Reading the interface of a minibinder against a MarR family regulator

The target is a MarR family transcriptional regulator from Coprobacillaceae, or possibly one domain of it. Its site is mostly helical, with a short loop, and mixes nonpolar side chains with polar and charged ones.

Target sequence: MRESEAVSYIKHINDCLKKRANNSLRKEGLTLMQSHVLLKLQDAPDQRMTFKEIEKDLHVAQSTTAGLLGRLQEKNLIDCCDDPKDKRIKIACLSQKGESHCAQVRHNIAQANRLMVSGLTQEEIDTLADLLSKVYSNLENE

Starting minibinder, 66 residues: QSELEEEIESKGDDYDFGQLQVSTFLREAKEKGDERAIKLAEKLSKSLSKEFGSQFSKEEIDKFLQ

Computed backbone of the complex, before any changes:
């Protein structure tokens, strides 16, 4: 019974955090998917990814990827160009405005995570992370 | 409005949100130079991608997103 209670909290906590992230992103006129792409670009070598690499990461069709990247380009969050060595290869690059957006997204996520654990001591936070790691470990064996 | 379309949209949001969380965790770990945490964040990102990609075929996702 306490197992089912714990599982219910895990789902509701994630849903609450996701809702907060969505609300923050709507103020910027952005979706979770758009922000996912921007953060992946920030972490990529030279802050660049091919459209094909982004398509793989999103698990969606090429046309959906092109549409999403076109909207990000219209907002000046990315720059798009062709690979100089092969004009058939399209590349997305994070812009300076896109970099600033990534910083804001990370800040908002970190702030929500701090709120989630407010009132817990550092020892309690460490214990929570350790316990969740053990639970995750039981499910990750494929 | 089909239940399958709602499920795909909801699962896609969970995937994207999960990647935002892991990306934030990864950057914090890199700023601290915490090599254990860096490896964990990279593992979690791959696990999220594998789990999401295995739930629906690419054709099913594309069909409903169009």
């Amino acid at each position: 019974m306490r197992e089912s209670e714990a599982v219910s909290y895990i789902k509701h906590i994630n849903d609450c955090l996701k809702k907060r992230a969505n609300n923050s992103l709507r103020k910027e006129g952005l979706t979770l998917m758009q922000s996912h792409v921007l953060l992946k670009l920030q972490d990529a070598p030279d802050q660049r990814m091919t459209f094909k690499e982004i398509e793989k990461d999103l698990h969606v069709a090429q046309s959906t990827t092109a549409g999403l990247l076109g909207r990000l380009q219209e907002k000046n969050l990315i720059d798009c160009c062709d690979d100089p060595k092969d004009k058939r290869i399209k590349i997305a690059c994070l812009s300076q405005k896109g970099e600033s957006h990534c910083a804001q997204v990370r800040h908002n996520i970190a702030q929500a995570n701090r709120l989630m654990v407010s009132g817990l001591t550092q020892e309690e936070i460490d214990t929570l992370a350790d316990l969740l790691s053990k639970v995750y470990s039981n499910l990750e064996n494929e | 409005q089909s239940e399958l379309e709602e499920e795909i949209e909801s699962k896609g949001d969970d995937y994207d949100f999960g990647q935002l969380q892991v990306s934030t965790f990864l950057r914090e770990a890199k700023e601290k130079g915490d090599e254990r945490a860096i490896k964990l964040a990279e593992k979690l990102s791959k696990s999220l991608s594998k789990e999401f990609g295995s739930q629906f075929s690419k054709e099913e996702i594309d069909k409903f997103l169009q």

All structures and binding outcomes here are computed predictions, not measurements. Each design is compared with the parent, meaning the best design so far, and every change is in the binder.

With S10D+Y15L+Q19E introduced in helix 1, predicted affinity falls. Binder Y15 lies against target H36 and H59 and hydrogen bonds to the target's D57 backbone, while leucine finds no steady contact. That loss may outweigh the new salt bridge from D10 to target K18. E19 still touches target H36.

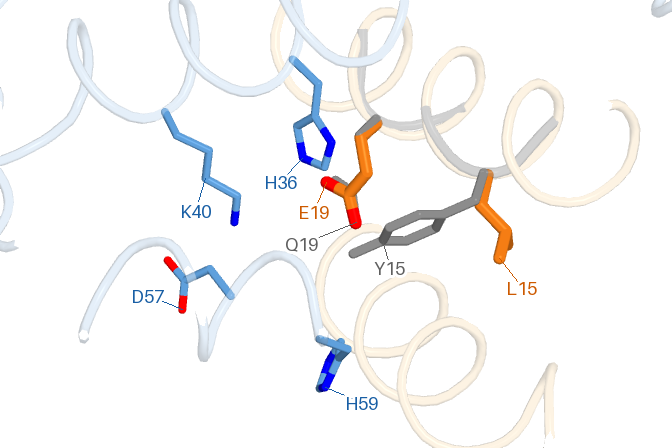
Y15L and Q19E near target H36, D57 and H59, with old side chains gray, new ones orange and target residues blue. These views use one predicted model apiece and draw its polar contacts as dashes; some don't hold up in repeat predictions, and the text doesn't count them.

K58Q, in helix 3, is predicted to make the binder neither tighter nor looser than the parent. A salt bridge to target E55 gives way to a hydrogen bond with the backbone of target V60, apparently an even trade.

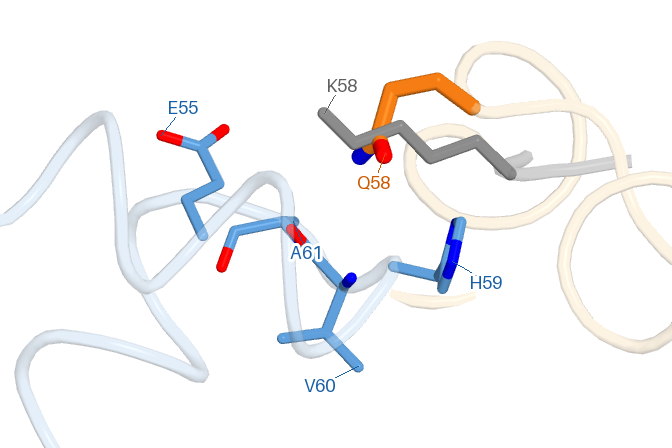
K58Q beside target E55, H59, V60 and A61.

For D16F, predicted affinity is unaltered. This helix 1 position rests on target L32, M33 and H36. Phenylalanine gives up a hydrogen bond to H36 but also reaches target L58, while binder Y15 loses contact with target H36 and D57. Gains and losses may cancel.

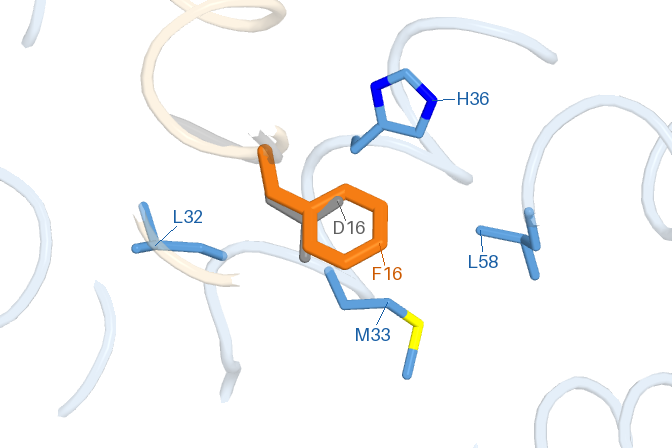
D16F among target L32, M33, H36 and L58.

With D13E+D16N+L20Q, the modelled binder holds the target less firmly. In helix 1, L20 nestles against target S35, H36, L39 and I109. Glutamine hydrogen bonds to S35 and keeps L39 but leaves the other two. N16 also lacks the hydrogen bond to target H36, while E13 stays on target L32. A polar amide probably suits position 20 poorly, though it is not tested alone.

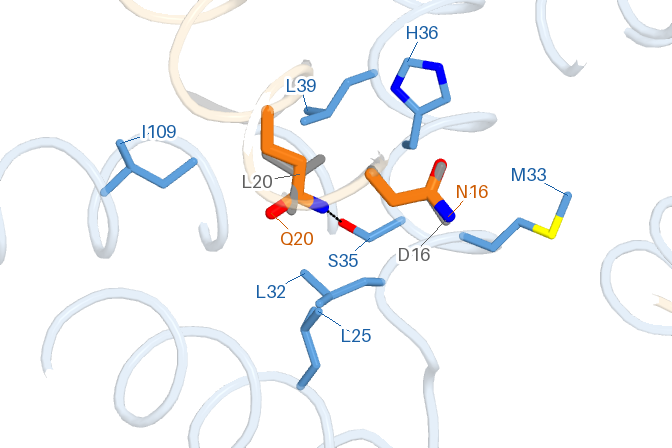
L20Q and D16N with target L32, S35, H36, L39 and I109.

The Y15L+F17D+L44V change badly hurts predicted binding. The binder can no longer be placed reliably, so only the old contacts offer clues. F17 in helix 1 is surrounded by target N14, L17, K18, A21 and L32, and L44 in helix 2 touches target Y136. Swapping a well-packed ring for a small charged group is a plausible cause, but the other two changes may contribute.

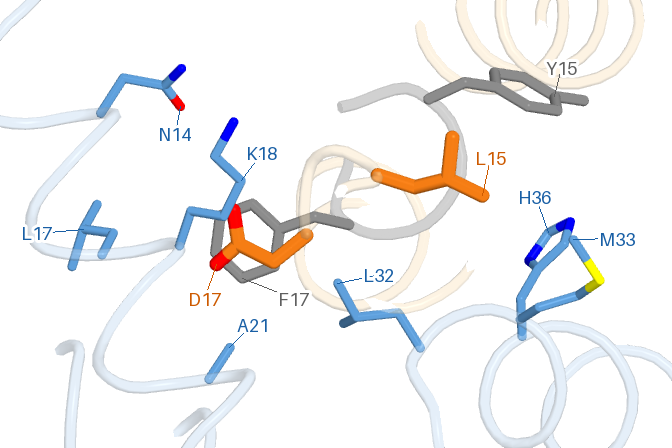
F17D and Y15L with target N14, L17, K18, A21, L32 and H36.

L26A+S49E+G53E has no appreciable effect on predicted binding. In helix 2, position 49 loses its hydrogen bonds to target H59, but E53 now bonds to and rests against that histidine, perhaps compensating. Binder L26 only grazes target D43, so alanine has little contact to lose. The starting design remains the parent.

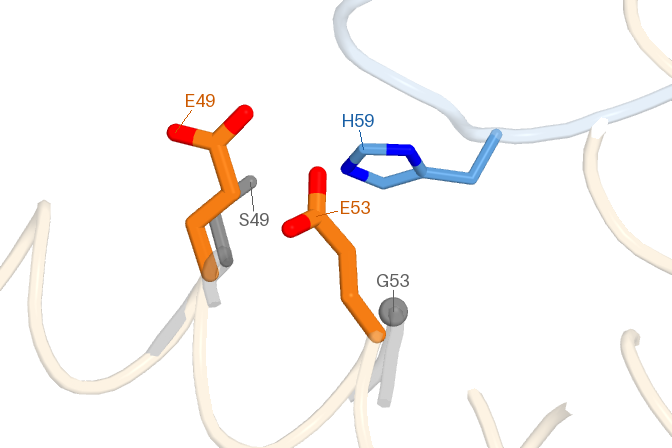
S49E and G53E around target H59.

With R27Y+F64Y introduced, predicted affinity rises, and this becomes the parent. In helix 1, R27 pairs with target D43 but sits close to the positive target R106. Tyrosine lies against R106 without that repulsion, and binder K30 takes over the D43 salt bridge, although binder S23 loses hydrogen bonds to both. Position 64 in helix 3 has no steady target contact before or after. Either change could be responsible.

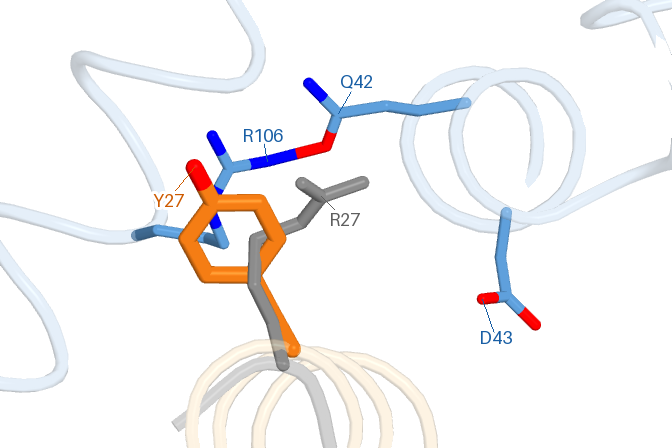
R27Y beside target Q42, D43 and R106.

G12I+D16F+K58Q is expected to make a tighter binder, and all three changes carry forward. F16 again adds target L58, and Q58 moves from target H59 to V60 and A61. Helix 3 gains further contacts, I61 with target V60 and L65 with target T64, while binder Y15 loses its hold. I12 has no steady target contact. Since D16F and K58Q are each neutral in the starting design, the gain may reflect their combination, the new parent, or a steadier helix 1 once its flexible glycine is gone.

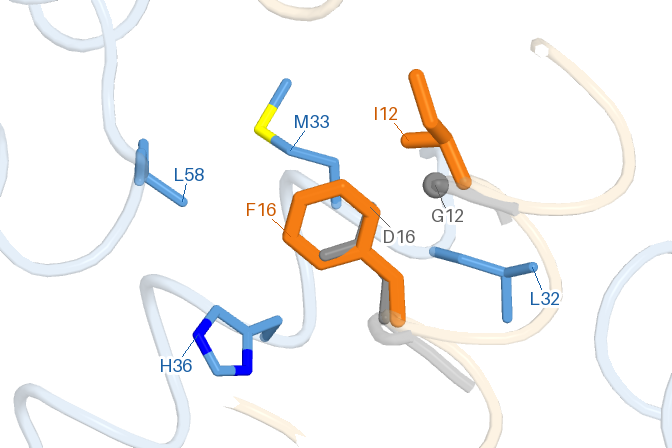
D16F and G12I with target L32, M33, H36 and L58.

For L44E+F52Q+Q66F, predicted affinity is compromised. The terminal F66 gains contact with target T64, G67 and R71, and Q52 keeps target H59 while hydrogen bonding to the target's L58 backbone. However, E44 only brushes target Y136, and binder K30 loses its salt bridge. Losing leucine against that aromatic ring may cost more than the additions return.

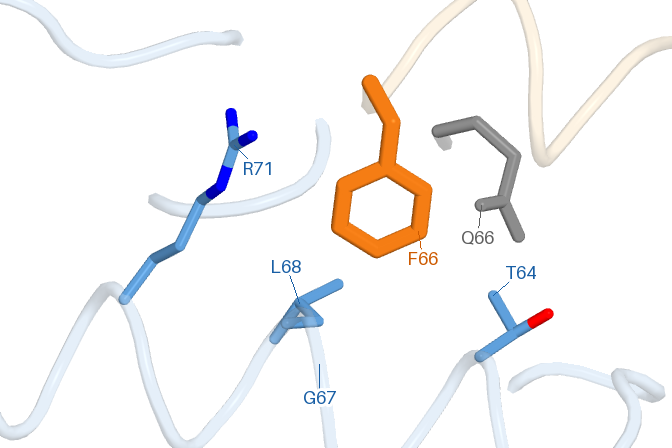
Q66F near target T64, G67, L68 and R71.

With I61L, the modelled binder holds the target about as firmly. This helix 3 side chain shifts from target V60 to H59, so either nonpolar shape seems acceptable against the loop. The parent keeps isoleucine.

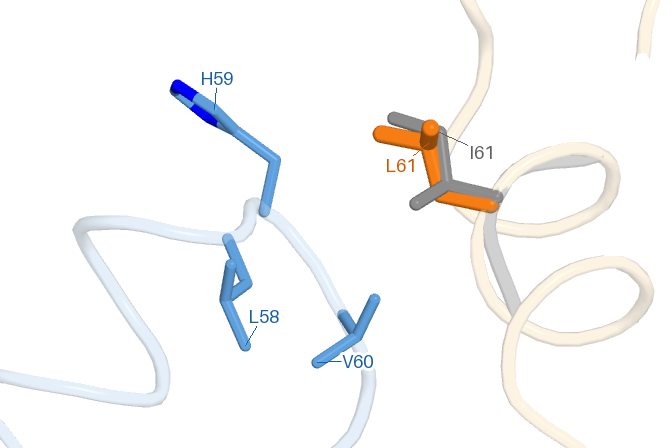
I61L beside target L58, H59 and V60.

The Y27R+G53Q change is neutral for predicted binding and is not kept. Arginine regains target Q42 and the salt bridge to target D43, which binder K30 loses, and again sits near target R106. Q53 picks up target H59 as binder F52 leaves it. These look like exchanges, and they suggest that tyrosine at 27 is not essential.

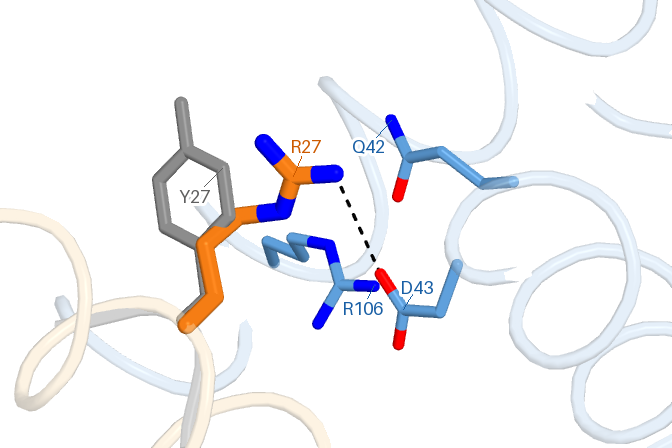
Y27R with target Q42, D43 and R106.

Y15H+Q21V weakens predicted binding. Position 15 has no steady target contact with either residue. Q21 in helix 1 hydrogen bonds to target N113, whereas the valine side chain cannot and only skims target I109. The missing bond is the likelier explanation.

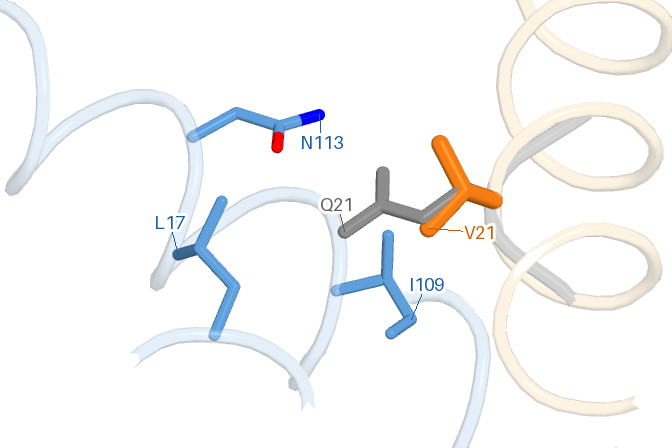
Q21V near target L17, I109 and N113.

With Q19H+Q21L+K30E introduced, computed affinity falls. H19 stays against target H36, but L21 lacks the bond to target N113, and E30 cannot pair with the negative target D43. Binder F17 and L20 also lose some packing. This again hints that position 21 needs a polar group, although the charge reversal may matter too.

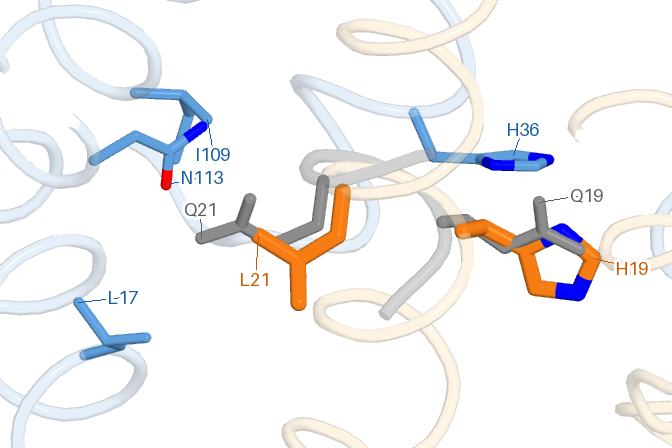
Q21L and Q19H with target H36, I109 and N113.

L65A is predicted to make the binder tighter, and it gives the new parent. Leucine near the end of helix 3 touches target M33, V60 and T64. Alanine keeps only M33 and the backbone hydrogen bond to target R71, and binder K30 loses its salt bridge. Yet binder Y64 now reaches target M33, so the smaller side chain may let its neighbor settle in.

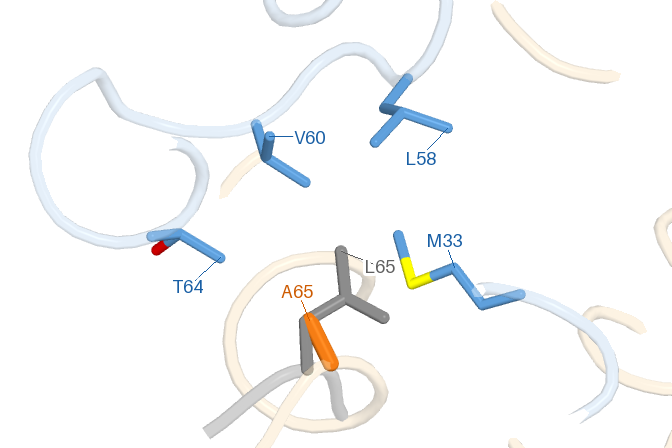
L65A among target M33, L58, V60 and T64.

For F16S, predicted affinity is severely compromised. Serine keeps target L32 and H36 and hydrogen bonds to the histidine, but loses target M33 and L58. Binder Y64 also leaves M33, and A65 loses its bond to target R71. Renewed contacts from binder Y15 do not compensate. Although D16F is neutral in the starting design, the ring now appears to support a nonpolar cluster involving helices 1 and 3.

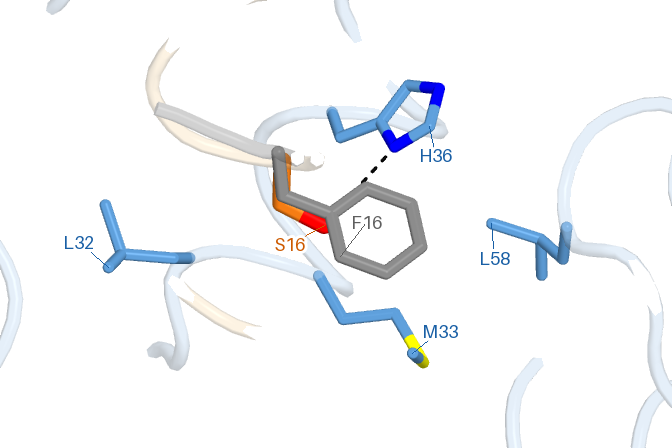
F16S with target L32, M33, H36 and L58.

With Q58K+Y64F, the modelled binder holds the target less firmly. Both changes restore starting residues. K58 keeps target V60 but loses A61, and F64 still touches target M33. A poorer fit to the loop is plausible, but the contacts do not reveal what the tyrosine hydroxyl contributes.

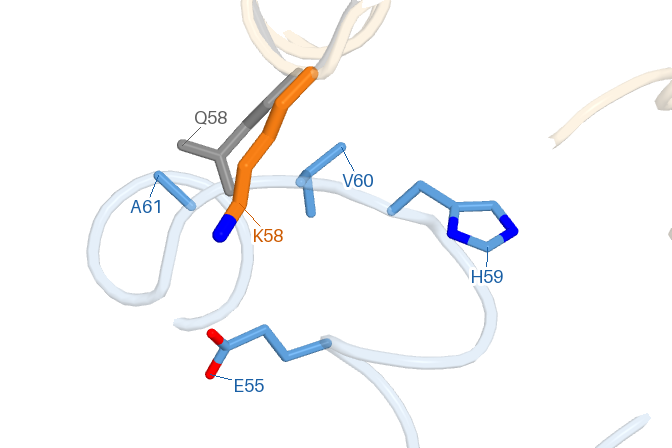
Q58K beside target E55, H59, V60 and A61.

F52H+Q58N weakens predicted binding. F52 rests on target H59, which histidine only grazes. Asparagine, one carbon shorter than glutamine, no longer reaches target V60 and A61. Both changes appear to loosen the grip on this loop.

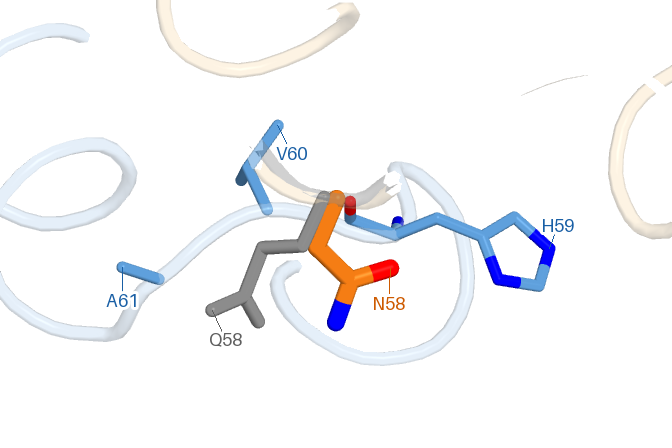
Q58N near target H59, V60 and A61.

The best design overall is G12I+D16F+R27Y+K58Q+F64Y+L65A. It is predicted to bind far better than the start, and its interface is modelled with confidence.

Final sequence: QSELEEEIESKIDDYFFGQLQVSTFLYEAKEKGDERAIKLAEKLSKSLSKEFGSQFSQEEIDKYAQ

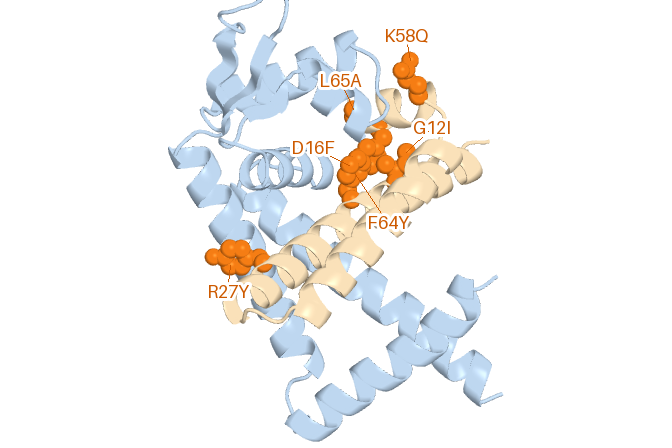
The final complex, with the target pale blue, the binder pale orange and side chains that differ from the start as orange spheres.

The predictions favor a nonpolar face on binder helix 1: F16 against target L32, M33, H36 and L58, F17 against target L17 and A21, and L20 against target L39 and I109. Beside it, they favor a glutamine at 21 that hydrogen bonds to target N113. In helix 2, they favor L44 on target Y136 and F52 on target H59. In helix 3, they favor Q58 against the target loop and a small residue at 65, with Y64 on target M33. Position 61 accepts isoleucine or leucine, and 27 appears to accept tyrosine or arginine.

They disfavor serine at 16 once the cluster has formed, polar replacements at 17, 20 and 44, nonpolar ones at 21, and a shorter amide at 58. Of these preferences, those at 16 and 65 are the best supported, because single changes shift the outcome there; the others are inferred from changes made together.